# Redesigning a nanobody against an HPr domain-containing protein

The target is an HPr domain-containing protein from unclassified Gammaproteobacteria.

Target sequence: MDSVHRQTVQIVNRLGLHARASSRFVQTAQRYAADVTVNVESRTANGKSIMSVMGLEGSCGKDIEIITTGEDATAALSALVDLIAARFGEAE

Starting nanobody, numbered sequentially along the chain: QVQLQESGGGLVQAGGSLRLSCAASGRIDSRYYMGWFRQAPGKEREFVATVYLNIPATVYADFVKGRFTLSRDNAKNMVYLQMNSLKPEDTAVYYCGAGRPGDGSSEEEEYDYWGQGTQVTVSS

Predicted starting complex, target first:
Amino acid sequence: MDSVHRQTVQIVNRLGLHARASSRFVQTAQRYAADVTVNVESRTANGKSIMSVMGLEGSCGKDIEIITTGEDATAALSALVDLIAARFGEAE
Amino acid sequence: QVQLQESGGGLVQAGGSLRLSCAASGRIDSRYYMGWFRQAPGKEREFVATVYLNIPATVYADFVKGRFTLSRDNAKNMVYLQMNSLKPEDTAVYYCGAGRPGDGSSEEEEYDYWGQGTQVTVSS
């Protein structure tokens, strides 16, 4: 289907979208067929591109908007929101 | 241990509304999410919606299309599923679940705790 799923969440891990967290985000997004677009303030990224996600400057406390489109868009969105809620697997 | 109890199910005519409640007791901390799944006769349990407790995020299944709203009351350890514009195909047992972030809150395997379920029947 052509449904658009979107959610804005606050980044909660201390280091934010640093290299490891960004890699985890991209690896998770790449598991799904859905297109993934990510916004932080005025910056936009392809959620499946590490260089693009690193350019977001997503620090702790900033809002990240995740937009998924495609057949598995709900599953993709829930996996990415899970990752953020879990602090990208970081203790803090 | 977390214990979950659903309430608010019942019989309603098509186009009507119901509000389901899920009370959580035991040790639920902010790392959990709570959500709803449903199972119609002869079908597999399917994702409806989930809300995260540590961030203000809610994820809905595609079929919801704005008809259902999931909300939470942290002071009472409650989540609510407001179901509007109900259709006969919404007839199912609705289960409340709680899980921790992992491979995605839309996957029933990610939920560690389940309630007993509450029946929703929508007549035509």
């Amino acid at each position: 289907m052509d449904s658009v799923h979107r959610q804005t969440v606050q980044i909660v891990n201390r280091l934010g979208l640093h290299a490891r967290a960004s890699s985890r985000f991209v690896q998770t997004a790449q598991r799904y067929a859905a297109d993934v677009t990510v916004n932080v303030e005025s910056r936009t990224a392809n959620g499946k591109s590490i260089m693009s996600v690193m350019g977001l400057e997503g620090s702790c406390g900033k809002d990240i908007e995740i937009i998924t489109t495609g057949e598995d868009a709900t599953a993709a969105l829930s996996a990415l929101v899970d990752l953020i809620a879990a602090r990208f697997g970081e203790a803090e | 241990q977390v214990q979950l109890q659903e309430s608010g199910g019942g019989l309603v005519q098509a186009g009507g509304s119901l509000r389901l409640s899920c009370a959580a007791s035991g040790r639920i901390d902010s790392r959990y999410y709570m959500g709803w799944f449903r199972q119609a006769p002869g079908k597999e349990r399917e994702f409806v919606a989930t809300v995260y407790l540590n961030i203000p995020a809610t994820v809905y299944a595609d079929f919801v299309k704005g008809r259902f709203t999931l909300s939470r009351d942290n002071a009472k350890n409650m989540v609510y599923l407001q179901m509007n514009s109900l259709k006969p195909e919404d007839t199912a047992v609705y289960y409340c679940g709680a899980g921790r972030p992992g491979d995605g809150s839309s996957e029933e395997e990610e939920y560690d705790y389940w309630g007993q379920g509450t029946q929703v029947t929508v007549s035509s």

All structures and effects on binding described here are computed, not measured.

## Trial 1: D103Y+G104K

Both changes fall in the binder's CDR3, where Asp103 grazes the target's Arg31, Tyr32, Ala79 and Asp82, and the Gly104 backbone hydrogen-bonds to Asp82. The variant ranks far worse, so the starting design remains the parent sequence. No reliable pose emerges. Larger side chains may disturb the loop's approach to Asp82, though either change could be responsible.

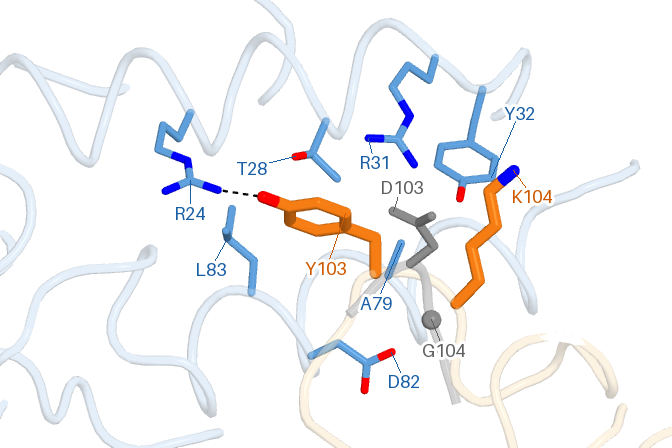
D103Y+G104K near target Arg31, Tyr32 and Asp82, with old side chains in gray, new ones in orange and target residues in blue. These views use one predicted model apiece and draw its polar contacts as dashes; the text counts only contacts that most of the models share.

## Trial 2: Y52V

Tyr52, in CDR2, lies against the target's helical Val81, Asp82 and Ala85, hydrogen-bonding to Asp82 and the Ser78 backbone. Valine is predicted to destabilize the complex severely and is discarded. The binding mode becomes uncertain, probably because valine has neither the ring's reach nor its hydroxyl.

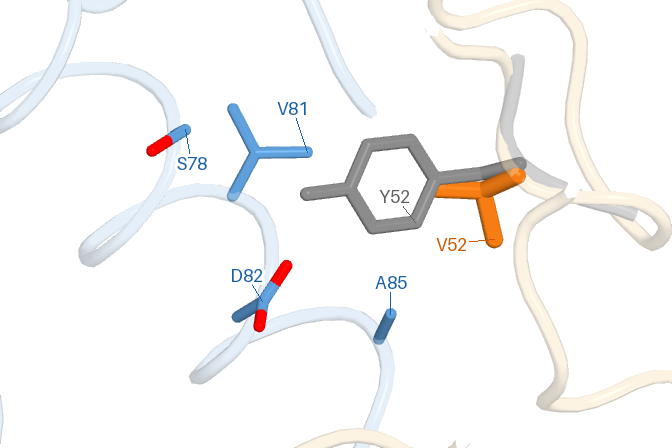
Y52V laid onto the parent's pose, beside target Ser78, Val81, Asp82 and Ala85.

## Trial 3: P101T

Pro101 of CDR3 rests on the target's Asp82. With threonine there, the design ranks worse and the parent stands. The model cannot place this variant with confidence; a polar side chain may be a poor substitute for proline's nonpolar surface.

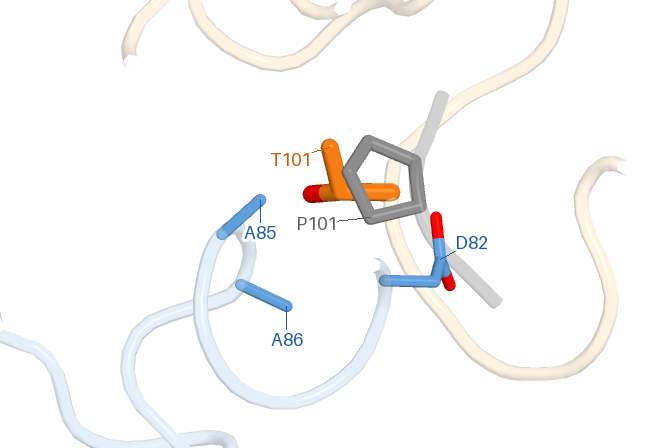
P101T beside target Asp82, Ala85 and Ala86.

## Trial 4: I55V+P56R+P101V

In CDR2, Ile55 contacts the target's Val9 and Ala85, while Pro56 brushes Gln7 and Thr8. Pro101 again starts on Asp82. Together the changes are predicted to boost binding greatly, and this becomes the parent sequence.

Val55 keeps the old contacts, adds Val12 and Ile84, and forms a backbone-to-backbone hydrogen bond with Gln10. Arg56 touches the target only lightly, and Val101 settles on Ala85 and Ala86. The binder's Asp103 gains a backbone bond to Asp82, while Phe47 leaves Thr74, and Tyr52 and Ser106 lose their bonds to Ser78. A snugger nonpolar fit between strand and helix could explain the gain, but no change can be credited individually.

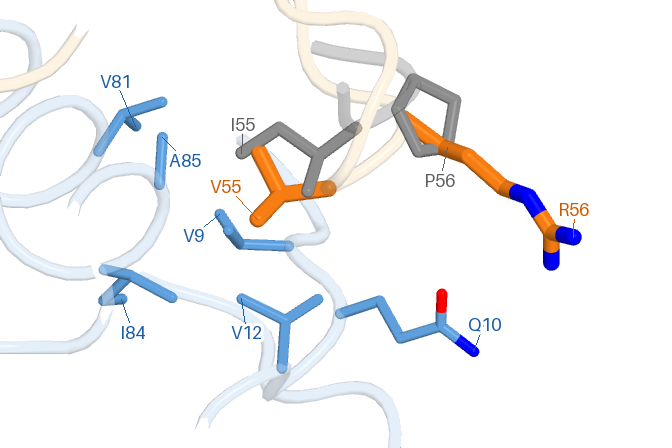
I55V+P56R with target Val9, Gln10, Val12, Ile84 and Ala85.

## Trial 5: V55W+D103H+S106H

Val55 occupies that nonpolar patch, Asp103 bonds to the target's Asp82 through its backbone, and CDR3's Ser106 skims Ser78. This combination ranks much worse and is dropped. It has no dependable pose. Tryptophan plausibly overfills the space around position 55, although the histidines may contribute.

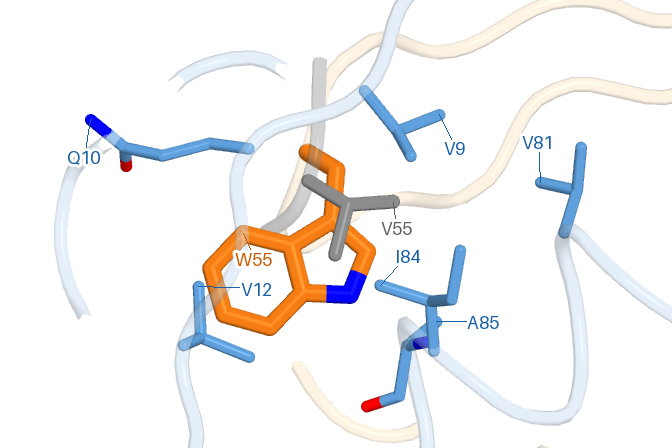
V55W among target Val9, Val12, Val81, Ile84 and Ala85.

## Trial 6: E110R

Glu110 in CDR3 makes no lasting contact with the target. Reversing its charge is predicted to diminish binding, so glutamate stays. Arg110 makes no steady contact either, and the binder's Phe47 regains Thr74. The contacts do not explain the decline.

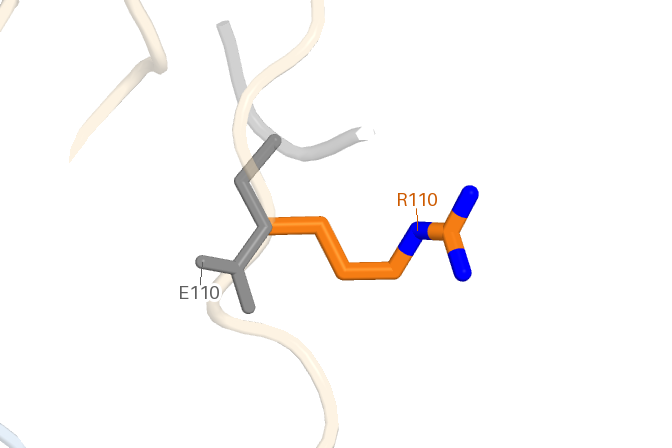
E110R, with no target residue near enough to be drawn.

## Trial 7: G102R

Gly102 is another CDR3 residue whose backbone hydrogen-bonds to the target's Asp82. The arginine variant ranks far worse and is set aside. No convincing pose is found, despite the opposite charges of arginine and aspartate. The loop likely needs glycine's small size or backbone freedom here.

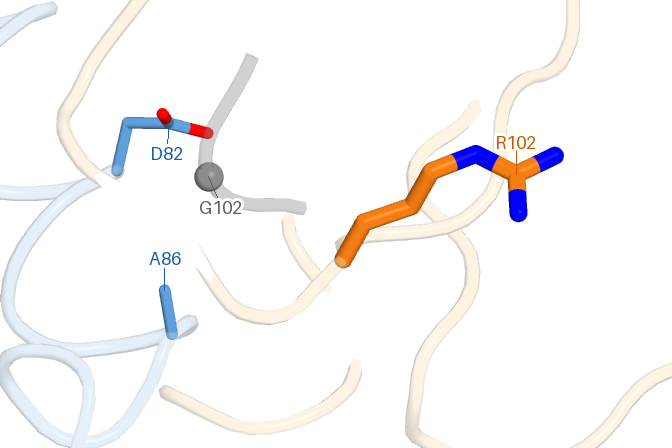
G102R laid onto the parent's pose, near target Asp82 and Ala86.

## Trial 8: D103S+E108A

These changes remove acidic side chains from CDR3: Asp103, whose backbone bonds to the target's Asp82, and Glu108, which has no steady partner. The pair is predicted to stabilize the complex and joins the parent sequence.

Ser103 preserves the backbone bond, Ala108 stays clear of the target, and framework Asp62 gains a hydrogen bond to Thr74. Less negative charge near Asp82 may ease repulsion, though neither change is tested alone.

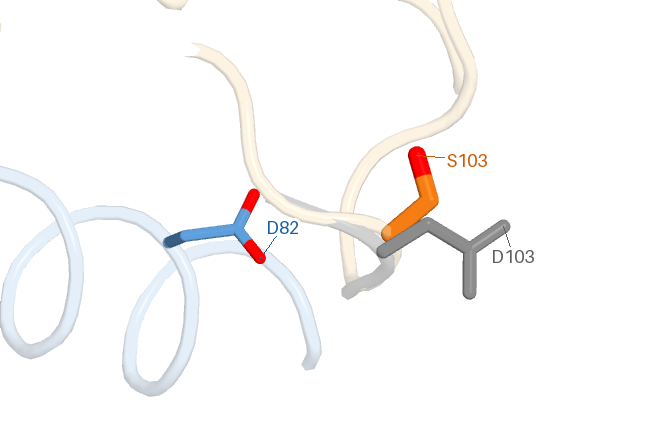
D103S beside target Asp82.

## Trial 9: Y33L+Y52E

Tyr33 in CDR1 only grazes the target's Asp82, whereas Tyr52 hydrogen-bonds to it and covers Val81 and Ala85. Predicted binding is sharply diminished, and both tyrosines stay. The variant cannot be placed reliably. Glutamate would put a negative charge beside Asp82, and since losing Tyr52 was already costly in trial 2, it is the likelier cause.

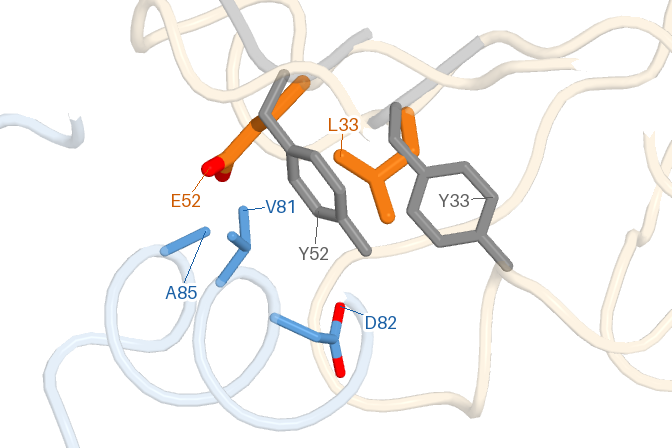
Y33L+Y52E laid onto the parent's pose, with target Val81, Asp82 and Ala85.

## Trial 10: Y33A+R56Y

Tyr33 still brushes Asp82. In the current parent, Arg56 lies against the target's Gln10, hydrogen-bonds to it and forms a salt bridge with target Asp63. The double change ranks worse and is not kept.

Tyr56 retains the packing on Gln10 but neither polar interaction, and Ala33 has no steady contact. The lost salt bridge is a reasonable explanation, though shrinking residue 33 could also matter.

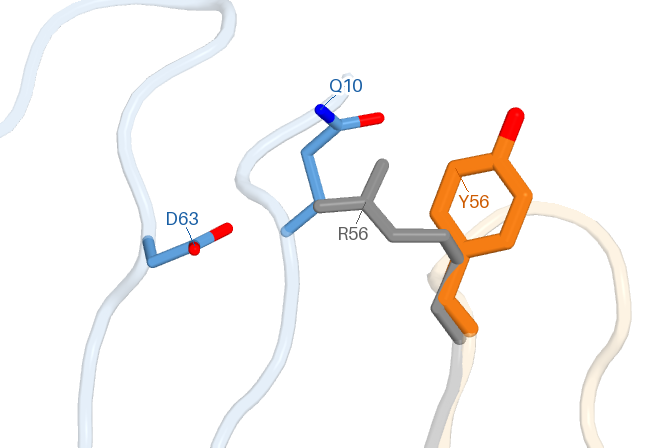
R56Y with target Gln10 and Asp63.

## Trial 11: Y33H

Now Tyr33, at the fringe of the target's Asp82, changes alone. Histidine ranks better and is carried forward. Its contact with Asp82 is just as light, and the binder's Asp62 loses its bond to Thr74. A smaller polar ring may suit this acidic neighborhood, but the contacts show no clear cause.

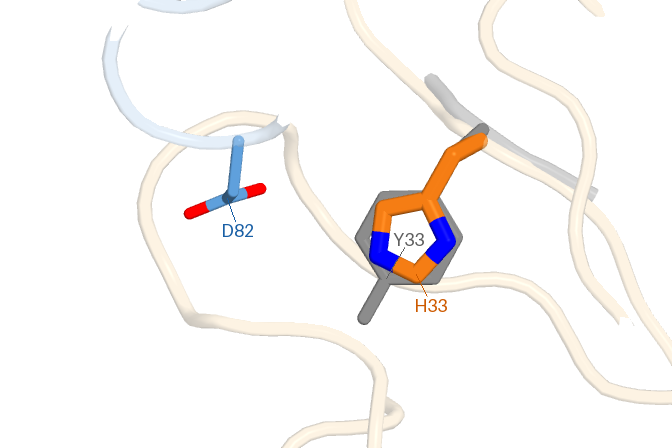
Y33H near target Asp82.

## Trial 12: V59M+G104D

Val59 of CDR2 sits on the target's Leu77, Ser78 and Val81, and the Gly104 backbone bonds to Asp82. These changes are predicted to destabilize the complex strongly, leaving the parent as it is.

Met59 touches the same residues, but Asp104 loses hold of the target, and the binder's Asp62 swaps its hydrogen bond from His5 to Thr74. Replacing glycine with an acid next to Asp82 is the more obvious suspect, though methionine is not cleared.

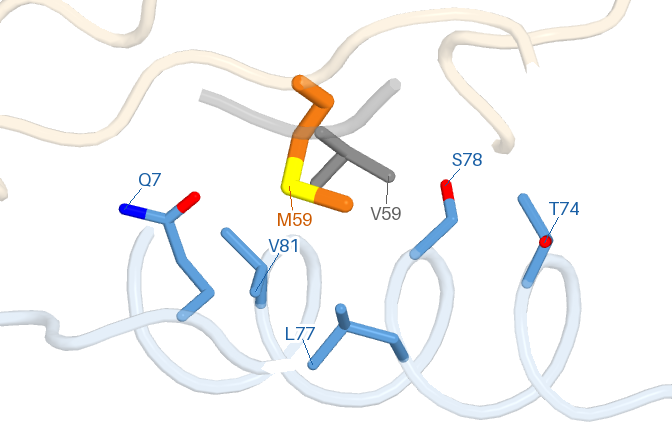
V59M against target Leu77, Ser78 and Val81.

## Trial 13: N54F+V59L

In CDR2, Asn54 rests on the target's Ala85 and hydrogen-bonds to its backbone, while Val59 covers Leu77, Ser78 and Val81. The result ranks far below the parent and is abandoned.

Leu59 keeps valine's partners, but Phe54 gives up Ala85 for Val12. The binder's Val55 loses Ile84 and its backbone bond to Gln10, and Arg56 loses its salt bridge, although Asp62 gains a bond to Thr74. CDR2 seems to be displaced, perhaps because phenylalanine cannot supply asparagine's anchoring bond.

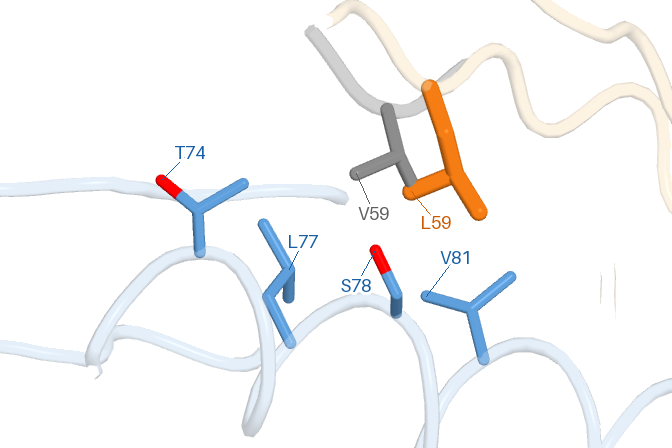
V59L against target Leu77, Ser78 and Val81.

## Trial 14: S106Y

Ser106 in CDR3 makes only glancing contact with the target's Ala75 and Ser78. Tyrosine is predicted to boost binding and enters the parent sequence. It lies against Thr74 and Ala75, so its ring probably covers helix surface that serine is too short to reach.

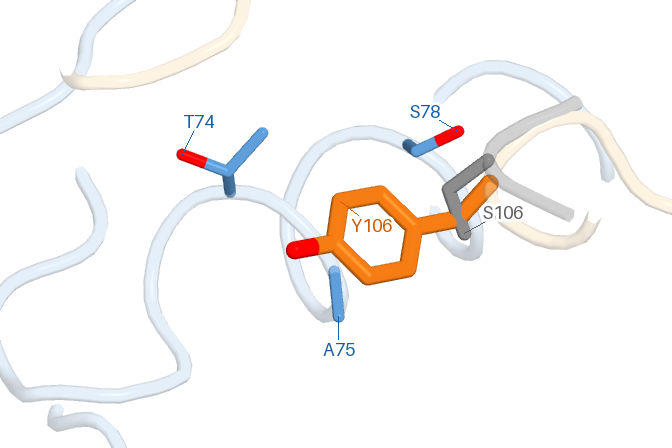
S106Y beside target Thr74, Ala75 and Ser78.

## Trial 15: V59S+Y106R

Val59 contacts the target's Leu77, Ser78 and Val81, and Tyr106 covers Thr74 and Ala75. A large drop in binding is predicted for this pair, which is rejected.

Arg106 keeps those contacts and adds packing and a hydrogen bond at Ser78, but Ser59 scarcely reaches Ser78 and Val81. In the framework, Phe47 leaves Thr74, and Asp62 moves toward it, losing its Ser3 bond and His5 packing. Lost nonpolar contact at position 59 may outweigh anything arginine adds.

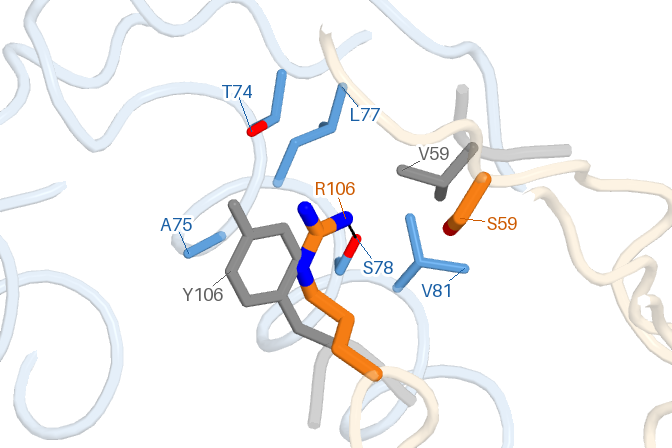
V59S+Y106R along target Thr74, Ala75, Leu77, Ser78 and Val81.

## Trial 16: A57I

Ala57 in CDR2 lies against the target's strand at Gln7 and Val9. Isoleucine ranks far worse, so alanine remains. Ile57 touches the same residues, but the binder's Val55 loses Ile84 and its backbone bond to Gln10, and Phe47 loses Thr74. The extra bulk likely props CDR2 away from the strand.

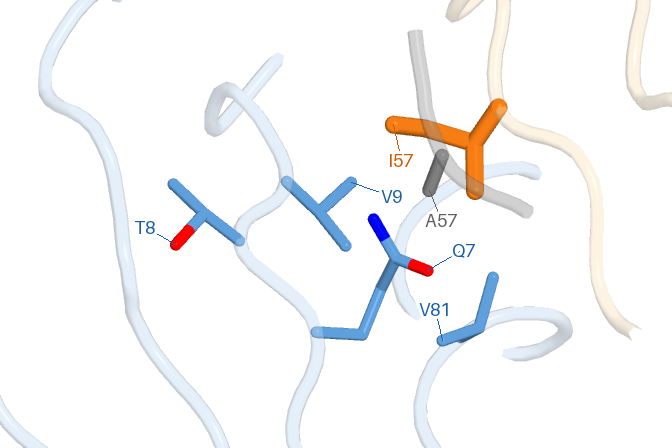
A57I beside target Gln7, Thr8, Val9 and Val81.

## The resulting design

The best design is the one from trial 14, carrying Y33H+I55V+P56R+P101V+D103S+S106Y+E108A. It ranks far better than the start, and its interface is predicted with confidence.

Final sequence: QVQLQESGGGLVQAGGSLRLSCAASGRIDSRYHMGWFRQAPGKEREFVATVYLNVRATVYADFVKGRFTLSRDNAKNMVYLQMNSLKPEDTAVYYCGAGRVGSGSYEAEEYDYWGQGTQVTVSS

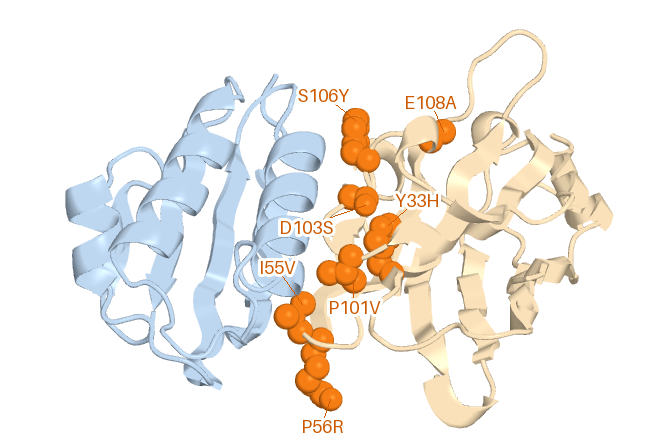
The final complex, with the target pale blue, the binder pale orange and side chains that differ from the start as orange spheres.

## What this target wants from a binder

The predictions favor a binder that surrounds the target's Asp82 with hydrogen bonds, from Tyr52 and the backbone of Gly102, Ser103 and Gly104. That stretch of CDR3 appears to need small, uncharged residues. The binder's Asn54 adds a bond to the Ala85 backbone.

On the target's nonpolar patches, compact side chains are favored: Val55 between Val9, Val12, Ile84 and Ala85, Ala57 against the strand, Val59 on Leu77 and Val81, and Val101 on Ala85 and Ala86. The evidence for these valines comes from combined changes, as does that for Arg56, which can reach Gln10 and Asp63.

At the edges, the predictions favor histidine at binder position 33 and tyrosine at 106, over Thr74 and Ala75. Framework Phe47 and Asp62 complete the interface at Thr74 and at Ser3 and His5, respectively.

The predictions argue against replacing Tyr52, enlarging Gly102 or Ala57, or making Glu110 an arginine. Less directly, they also disfavor acidic side chains near Asp82 and bulk that disturbs Val55's backbone pairing with Gln10.